The target was UPF0225 protein BTA51_17910 from Hahella sp. CCB-MM4.

Target sequence: MTQTSNLLCPCGSGKNYQACCEIYHQGQAAPDPESLMRSRYTAFSGSMWQYLLDTWHSSTRPASLGNDDPVEWFKLEVHESSADSDKGKVSFSATFRQAGKWMQLRENSRFLHENGRWYYVDGDAEWVELDPGRNDPCPCGSGKKFKKCCG

Starting minibinder sequence: SAEALLEEARRLHREQEAVRRRLEETPELRPRNFYDALQDAIPMALVDDAERKIRRMEETGEYTREEVERLVRDQRSDLASMRALLAALEAQ

Structure prediction before any mutation:
């Protein structure tokens, strides 16, 4: 499953997919934990389950992924990222909608660098329900009021 | 009958609410990754979806037996998912 190359990358970097996450989806190693995390979010949003497994550290990798009902992803926000030697961290929030309900996943993610590549390990993940009021900023990130955008 | 199935959907929704309440009372202290957290979040959202569908059907009277059958099937699947999660949390 391939994202349309001329569209903005779902990861929110401001680059087109072709110049952003597609590079890593095609096999190039991500240069830092943030780039890997963005590529994994984009893969998640495009149901690229094998890419997620291939970039998951073997110590924590699940046996399989996928085949869930589609989730509607809207926004990725990276709050902080760092790398120290072969260890990396990224803090982020990802906003989605399921069955008319606005939700947000948050994770403080841990990464390891091995054999020239970064791998996702695990994280302190949580989720919350969002309850936007009609006049609140839309959770989708458009900058419009909820009632004038996704409400 | 479609009416009997809608009554069943109401009963299942009460069960969905009860299990969701139990999940809310049983904190997930250490989710291990983004994917697991997503899988936990999805079934919780479906409880309110079932209520919305039932309310629409009751208020309008506009529904088919097939629509209610689909709702009931989805509710049973949602309950199975939430019960499995609750069992896992109680074992932690």
């Amino acid at each position: 499953m391939t994202q349309t190359s001329n569209l903005l990358c779902p990861c929110g970097s401001g680059k087109n997919y072709q110049a952003c996450c597609e590079i890593y989806h095609q096999g190039q190693a991500a240069p830092d934990p943030e780039s890997l995390m963005r590529s994994r979010y984009t893969a998640f949003s495009g149901s690229m389950w094998q890419y997620l497994l291939d970039t998951w550290h073997s110590s924590t990798r699940p046996a399989s992924l996928g085949n869930d009902d589609p989730v509607e992803w809207f926004k990725l926000e990276v709050h902080e990222s760092s790398a120290d030697s072969d260890k990396g961290k990224v803090s982020f929030s990802a906003t989605f909608r399921q069955a008319g309900k606005w939700m947000q996943l948050r994770e403080n993610s841990r990464f390891l660098h091995e054999n020239g590549r970064w791998y996702y390990v695990d994280g302190d993940a949580e989720w919350v329900e969002l309850d936007p009021g009609r006049n609140d900023p839309c959770p989708c990130g458009s900058g419009k009021k909820f009632k004038k955008c996704c409400g | 009958s479609a009416e009997a199935l809608l009554e069943e959907a109401r009963r299942l929704h009460r069960e969905q609410e009860a299990v969701r309440r139990r999940l809310e009372e049983t904190p997930e202290l250490r989710p291990r990754n983004f994917y697991d957290a997503l899988q936990d979040a999805i079934p919780m959202a479906l409880v309110d979806d079932a209520e919305r569908k039932i309310r629409r059907m009751e208020e309008t009277g506009e529904y088919t037996r097939e629509e209610v059958e689909r709702l009931v099937r989805d509710q049973r699947s949602d309950l199975a998912s939430m019960r499995a999660l609750l069992a896992a949390l109680e074992a932690q």

All structures and outcomes were computed rather than measured, with each effect inferred by comparing predicted interfaces.

## Step 1: positions 31, 35 and 45

With P31→L, Y35→S and A45→M in the binder, computed binding went down sharply. The variant could not be placed reliably on the target. Originally, P31 had rested against target A125, Y35 against target F44 and L65, and A45 against target Q98 and K101. Serine cannot cover a hydrophobic patch as tyrosine does, which may have contributed, but the three effects were not separable. The starting design remained the parent sequence.

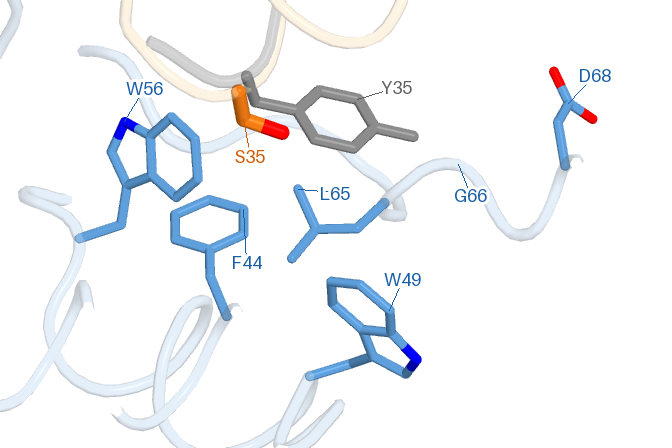
Y35→S near target F44, L65 and G66, with the old side chain gray, the new one orange and target residues blue. In every panel, a dashed line is a polar contact in that particular model; the description keeps to bonds found in a majority of the models.

## Step 2: positions 44 and 46

M44→S and L46→Y improved predicted binding. L46 had only grazed target Q98 and A99, whereas the larger, more polar tyrosine lay against both and hydrogen-bonded to Q98. Serine kept methionine's contact with target W127, and binder D40 gained a hydrogen bond to that tryptophan. Either change could have helped, and both entered the parent sequence.

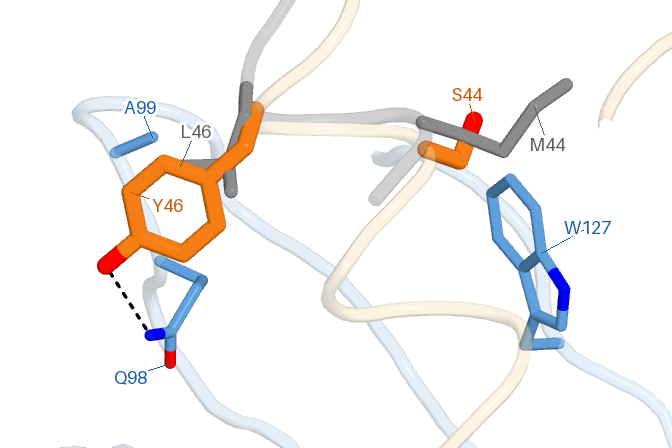
L46→Y and M44→S with target Q98, A99 and W127.

## Step 3: positions 32, 40, 44 and 45

The combination of R32→K, D40→E, S44→R and A45→V was predicted to weaken binding. Lysine preserved the backbone hydrogen bond to target G123, and glutamate kept the bond to target W127 but no longer lay against it. R44 added a salt bridge to target E129, and V45 reached target A99 and K101. However, binder D48 lost its packing with K101, while binder R52 approached that like charge. These shifts may have outweighed the gains, and the changes were dropped.

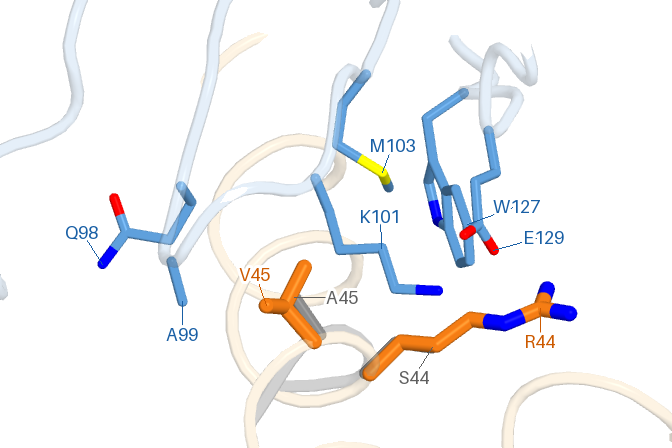
A45→V and S44→R with target Q98, A99, K101, M103, W127 and E129.

## Step 4: positions 38 and 48

After L38→D and D48→A, the binder was far less likely to bind, by the model. No dependable complex emerged. L38 had sat among target V71, W73, F96 and L105, a hydrophobic setting where a carboxylate would be costly to bury. Alanine also removed the salt bridge from D48 to target K101. Both were plausible causes, and neither change was kept.

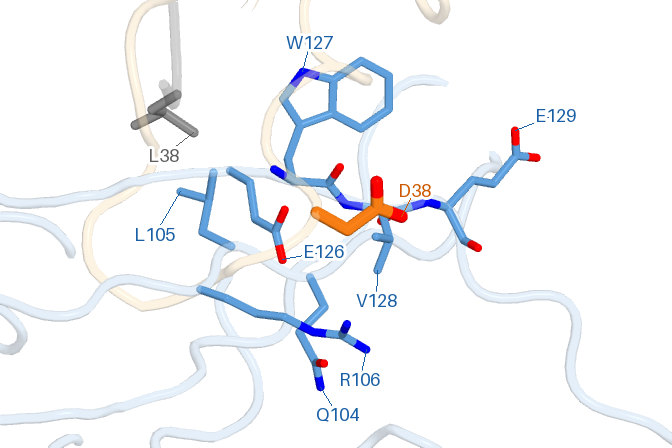
L38→D, with the variant laid onto the parent's pose, shown with target L105, W127 and neighboring residues.

## Step 5: positions 23, 24 and 78

L23→F, E24→R and D78→K were expected to enhance affinity. D78, in the binder's third helix, had been close to the similarly charged target D69, and lysine replaced that repulsion with a salt bridge. In the first helix, R24 came just within reach of target W127 and E129, while F23, like leucine, made no stable contact. Better charge matching was a likely explanation, although binder D74 now lay near D69. All three changes joined the parent sequence.

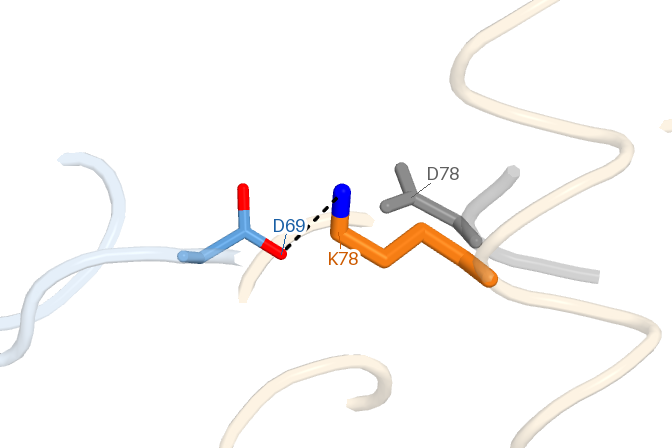
D78→K beside target D69.

## Step 6: positions 41 and 49

Predicted binding was greatly reduced by A41→G and D49→Q. The model found no convincing arrangement of the two chains. A41 had contacted target W127, whereas D49 had only brushed target A99. Glycine removes a methyl group and tends to destabilize helices, making it the more likely culprit in the binder's second helix. The pair was discarded.

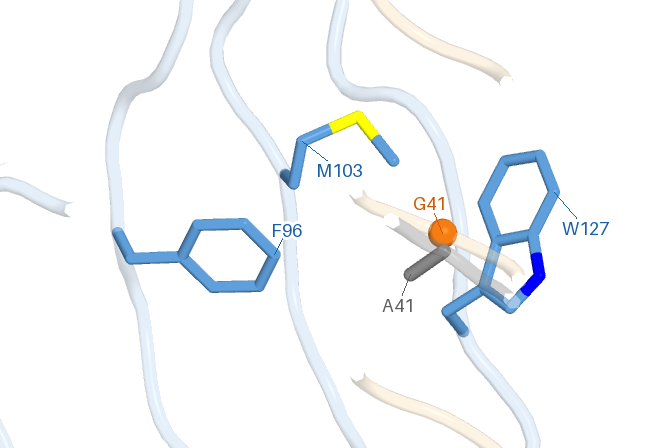
A41→G near target F96, M103 and W127.

## Step 7: positions 40, 43, 46 and 49

Computed binding went up with D40→M, P43→F, Y46→D and D49→Q. Methionine gave up a hydrogen bond to target W127 but offered the ring a nonpolar surface. D46 kept the hydrogen bond to target Q98 without tyrosine's wider contacts, and Q49 settled against target A99. Neither residue at 43 made a stable contact, though removing proline may have steadied the helix. Binder F23 also reached W127, and binder A41 reached target F96.

All four changes were carried forward, with none individually credited. The presence of D49→Q here strengthened the suspicion that glycine had caused the loss in step 6.

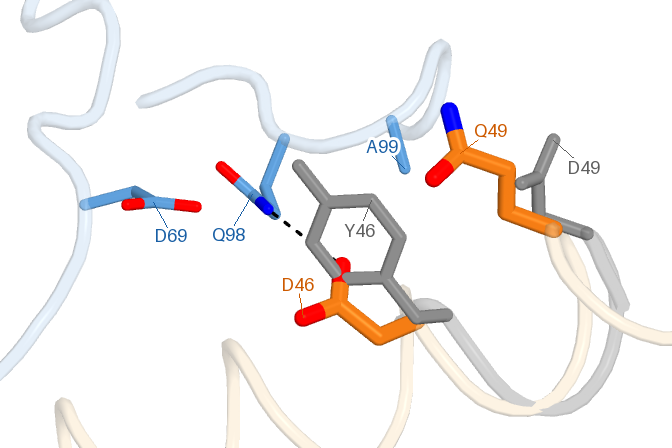
Y46→D and D49→Q with target D69, Q98 and A99.

## Step 8: positions 23 and 33

F23→Y together with N33→Y was expected to reduce affinity. Y23 still touched target W127. In the binder loop, Y33 retained asparagine's contacts with target W56 and Y120 and added target D122. These contacts did not explain the decline, and the parent sequence was retained.

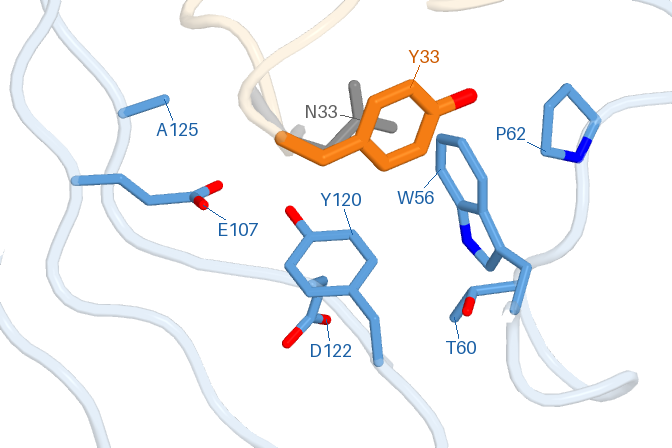
N33→Y among target W56, Y120, D122 and nearby residues.

## Step 9: positions 35, 37, 40 and 41

Y35→F, A37→S, M40→Y and A41→F were predicted to weaken binding severely. The variant's position on the target became uncertain. Phenylalanine lacked the hydroxyl through which Y35 had bonded to the backbone of target G66, and serine put a polar group where A37 had met target A125. M40 had lain against target W127, and A41 against target F96 and W127, so two new rings may have crowded this surface. None of the changes was kept.

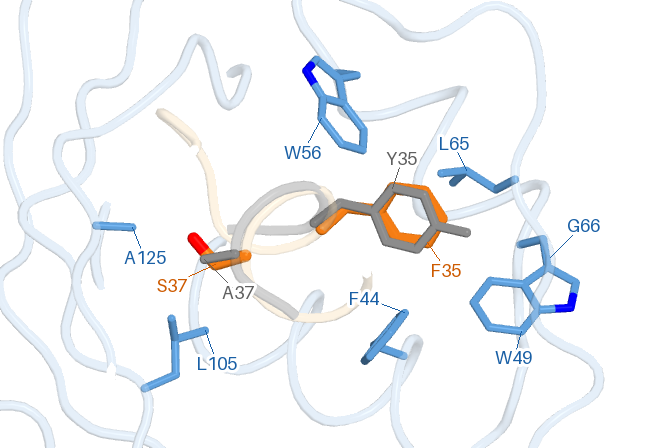
Y35→F and A37→S near target F44, L65, G66 and A125.

## Step 10: positions 34 and 38

The binder carrying F34→Y and L38→P was much less likely to bind, by the model. It had no well-defined binding mode. F34 had occupied a pocket formed by target F44, W73, F92, A94 and L105, which may have had no room or partner for a hydroxyl. Proline would remove much of leucine's adjoining hydrophobic surface and could distort the helix. The parent sequence stood.

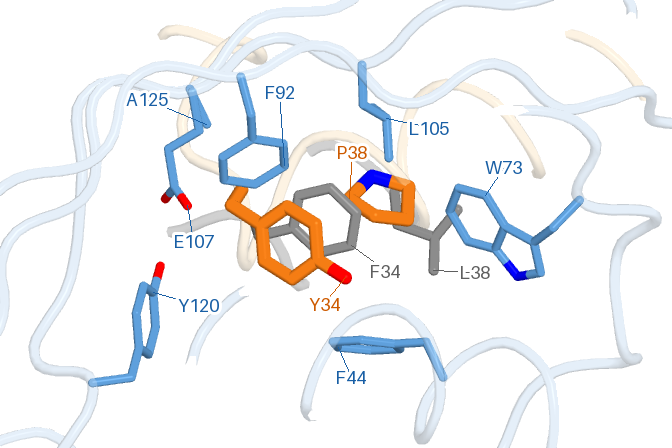
F34→Y and L38→P, laid onto the parent's pose, with target F44, W73, F92 and L105.

## Step 11: positions 38 and 46

Predicted binding was essentially unchanged by L38→F and D46→N. Phenylalanine kept leucine's contacts with target F44, W73, F96 and L105 and extended to target N67 and V71, suggesting that this site tolerated a somewhat larger hydrophobic group. N46 hydrogen-bonded to target D69 as well as Q98. Lost contacts from binder A41, I42 and A45 may have offset these additions, and the changes were not adopted.

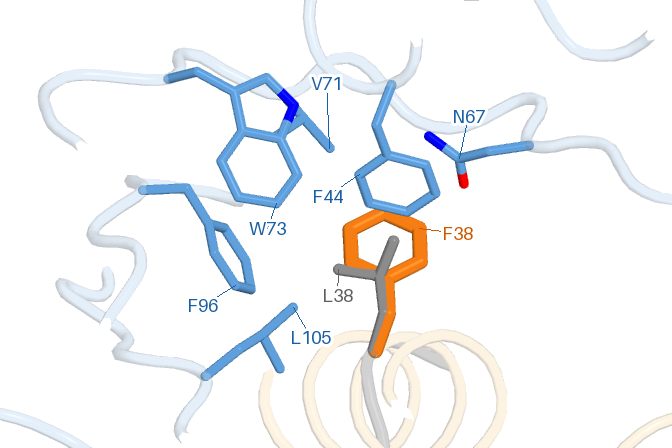
L38→F among target F44, N67, V71, W73, F96 and L105.

## Step 12: positions 32, 34 and 41

With R32→Q, F34→E and A41→I, computed binding went down steeply. Q32 maintained the backbone bond to target G123, and I41 added target M103 to alanine's contacts. E34 kept its backbone bonds to target E107 and Y120 and formed a salt bridge with target R40. However, it lost phenylalanine's contacts with target W73, F92, A94 and L105 and brought negative charge near E107. The vacated pocket was the likeliest cause, and the variant was set aside.

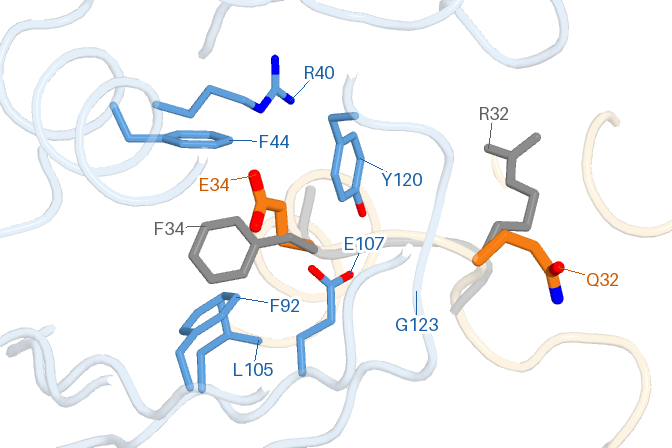
F34→E and R32→Q with target R40, F44, E107, Y120 and G123.

## Step 13: positions 34, 40 and 49

F34→W, M40→I and Q49→I reduced predicted binding. The isoleucines preserved the respective contacts with target W127 and A99. Tryptophan still met target F44 and L105 and reached target L52, but it lost target W73, F92 and A94 and the backbone bond to target Y120. The larger ring apparently could not sit where phenylalanine had, although its effect was not isolated. The parent sequence was kept.

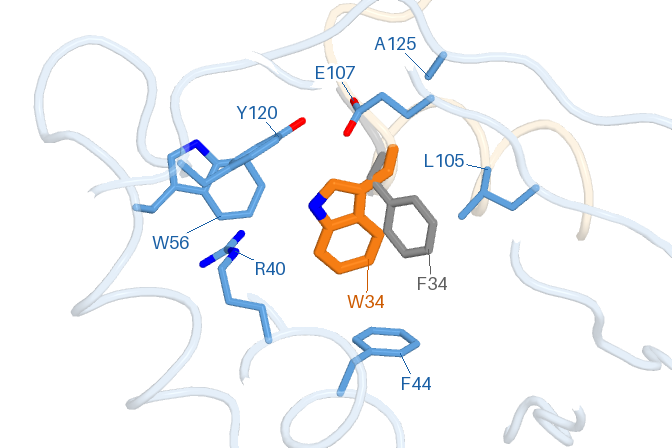
F34→W near target F44, L105, E107 and Y120.

## Step 14: positions 37, 44 and 46

A37→I, S44→N and D46→Y made the design less likely to bind, by the model. Isoleucine extended beyond target A125 to L105, E126 and W127. N44 touched W127 instead of hydrogen-bonding to target E129, and Y46 added contacts with target D69 and A99. Meanwhile, binder F23 and M40 lost W127, and binder A41 lost target F96. Extra bulk at 37 may have displaced these neighbors. The changes were not carried forward.

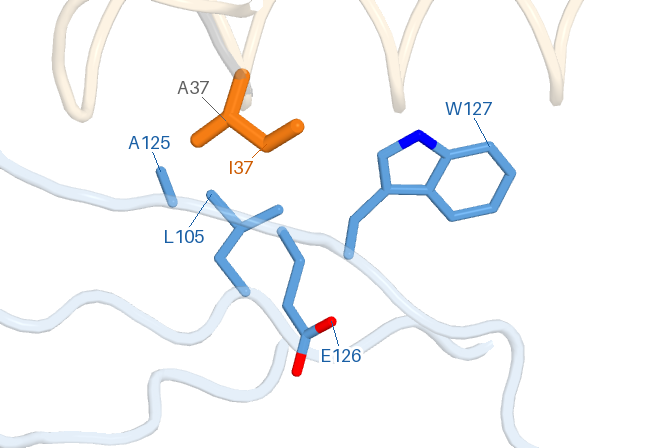
A37→I with target L105, A125, E126 and W127.

## Step 15: positions 52 and 78

R52→Q and K78→N left computed binding about level. R52 had hydrogen-bonded to the backbone of target A99, and K78 by now had only a faint contact with target D69. Neither replacement engaged the target consistently, suggesting that these peripheral interactions contributed little. The parent sequence did not change.

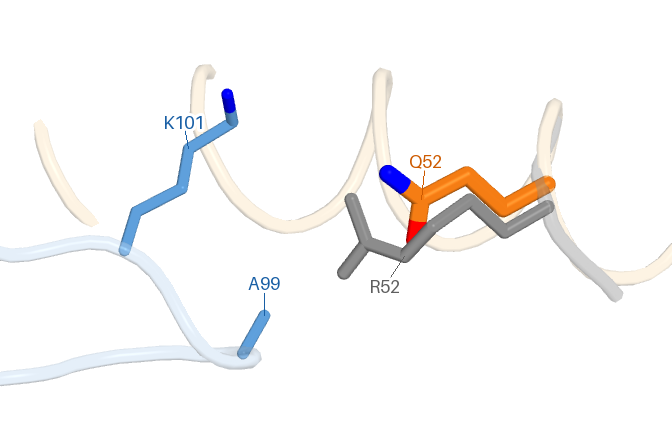
R52→Q near target A99 and K101.

## Step 16: positions 32 and 38

R32→K paired with L38→P was expected to reduce affinity greatly. No trustworthy complex was obtained. Lysine had preserved the backbone bond to target G123 in step 3, whereas proline at 38 had accompanied a similar collapse in step 10. This implicated the replacement of L38, which had contacted target F44, W73, F96 and L105. Both changes were dropped.

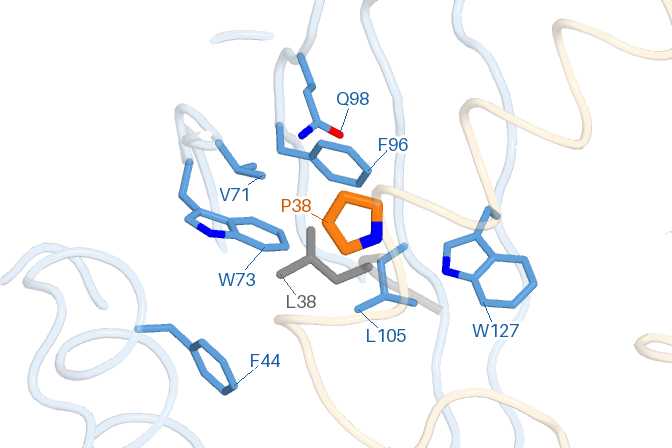
L38→P near target F44, W73, F96 and L105.

## Step 17: positions 33, 38, 40 and 48

N33→M, L38→W, M40→F and D48→Q were predicted to weaken binding substantially. M33 kept target W56 but exchanged target Y120 for T60, and F40 remained against target W127. W38 added target W49 and V71 to leucine's contacts, while Q48 replaced the salt bridge to target K101 with hydrogen bonds to K101 and E129. Binder P31 lost target A125. A shifted loop, an oversized ring or the missing charge pair could each have contributed, and the variant was discarded.

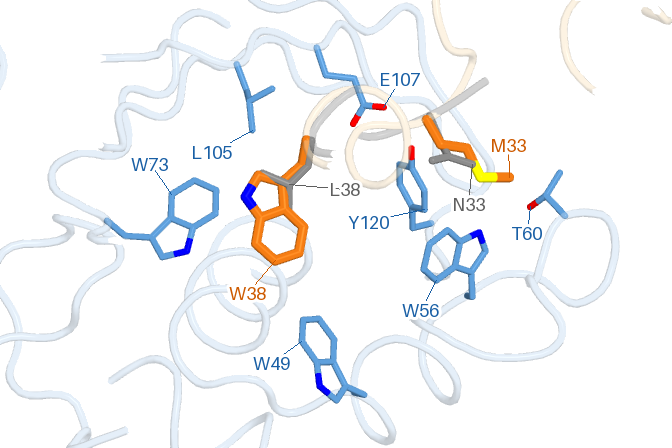
L38→W and N33→M with target W49, W56, T60, W73, L105 and Y120.

## The final design and the target's preferences

The best design overall came from step 7. It carried L23→F, E24→R, D40→M, P43→F, M44→S, L46→D, D49→Q and D78→K. Its interface was modelled with confidence, and its predicted binding was far stronger than that of the starting design.

Final sequence: SAEALLEEARRLHREQEAVRRRFRETPELRPRNFYDALQMAIFSADVDQAERKIRRMEETGEYTREEVERLVRDQRSKLASMRALLAALEAQ

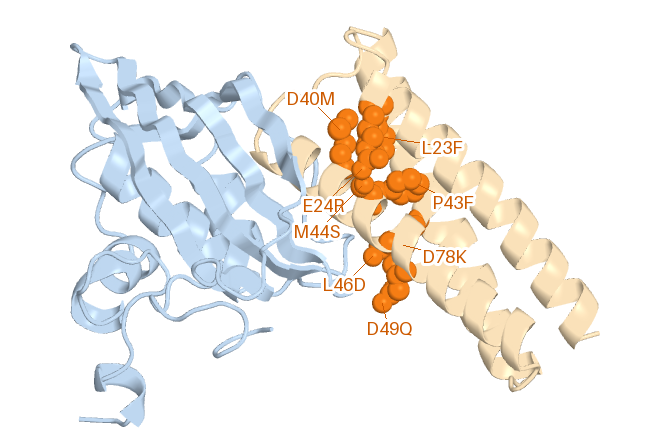
The final complex, with the target pale blue, the binder pale orange and side chains that differ from the start as orange spheres.

The predictions favored a hydrophobic center supplied by the binder's second helix. Position 34 was best served by phenylalanine in the pocket of target F44, W73, F92, A94 and L105, and position 38 by leucine or phenylalanine beside it. Y35 covered target F44 and L65 while bonding to the backbone of G66, and alanines at 37 and 41 allowed a close approach to target A125, F96 and W127. Backbone bonds from positions 32 and 34 secured the start of this segment.

Around that center, the favored design placed nonpolar F23 and M40 against target W127 and matched polar groups at the rim: binder R24 and S44 with target E129, binder D46 with target Q98, and binder D48 with target K101.

The predictions argued against tyrosine, tryptophan or glutamate at 34, aspartate, proline or tryptophan at 38, glycine or bulky residues at 41, and probably acidic residues near target D69. Because changes were always tested together, these preferences remained inferences. Additional contacts alone were a poor guide, and the gains in predicted binding came from adjusting the rim while leaving the central residues in place.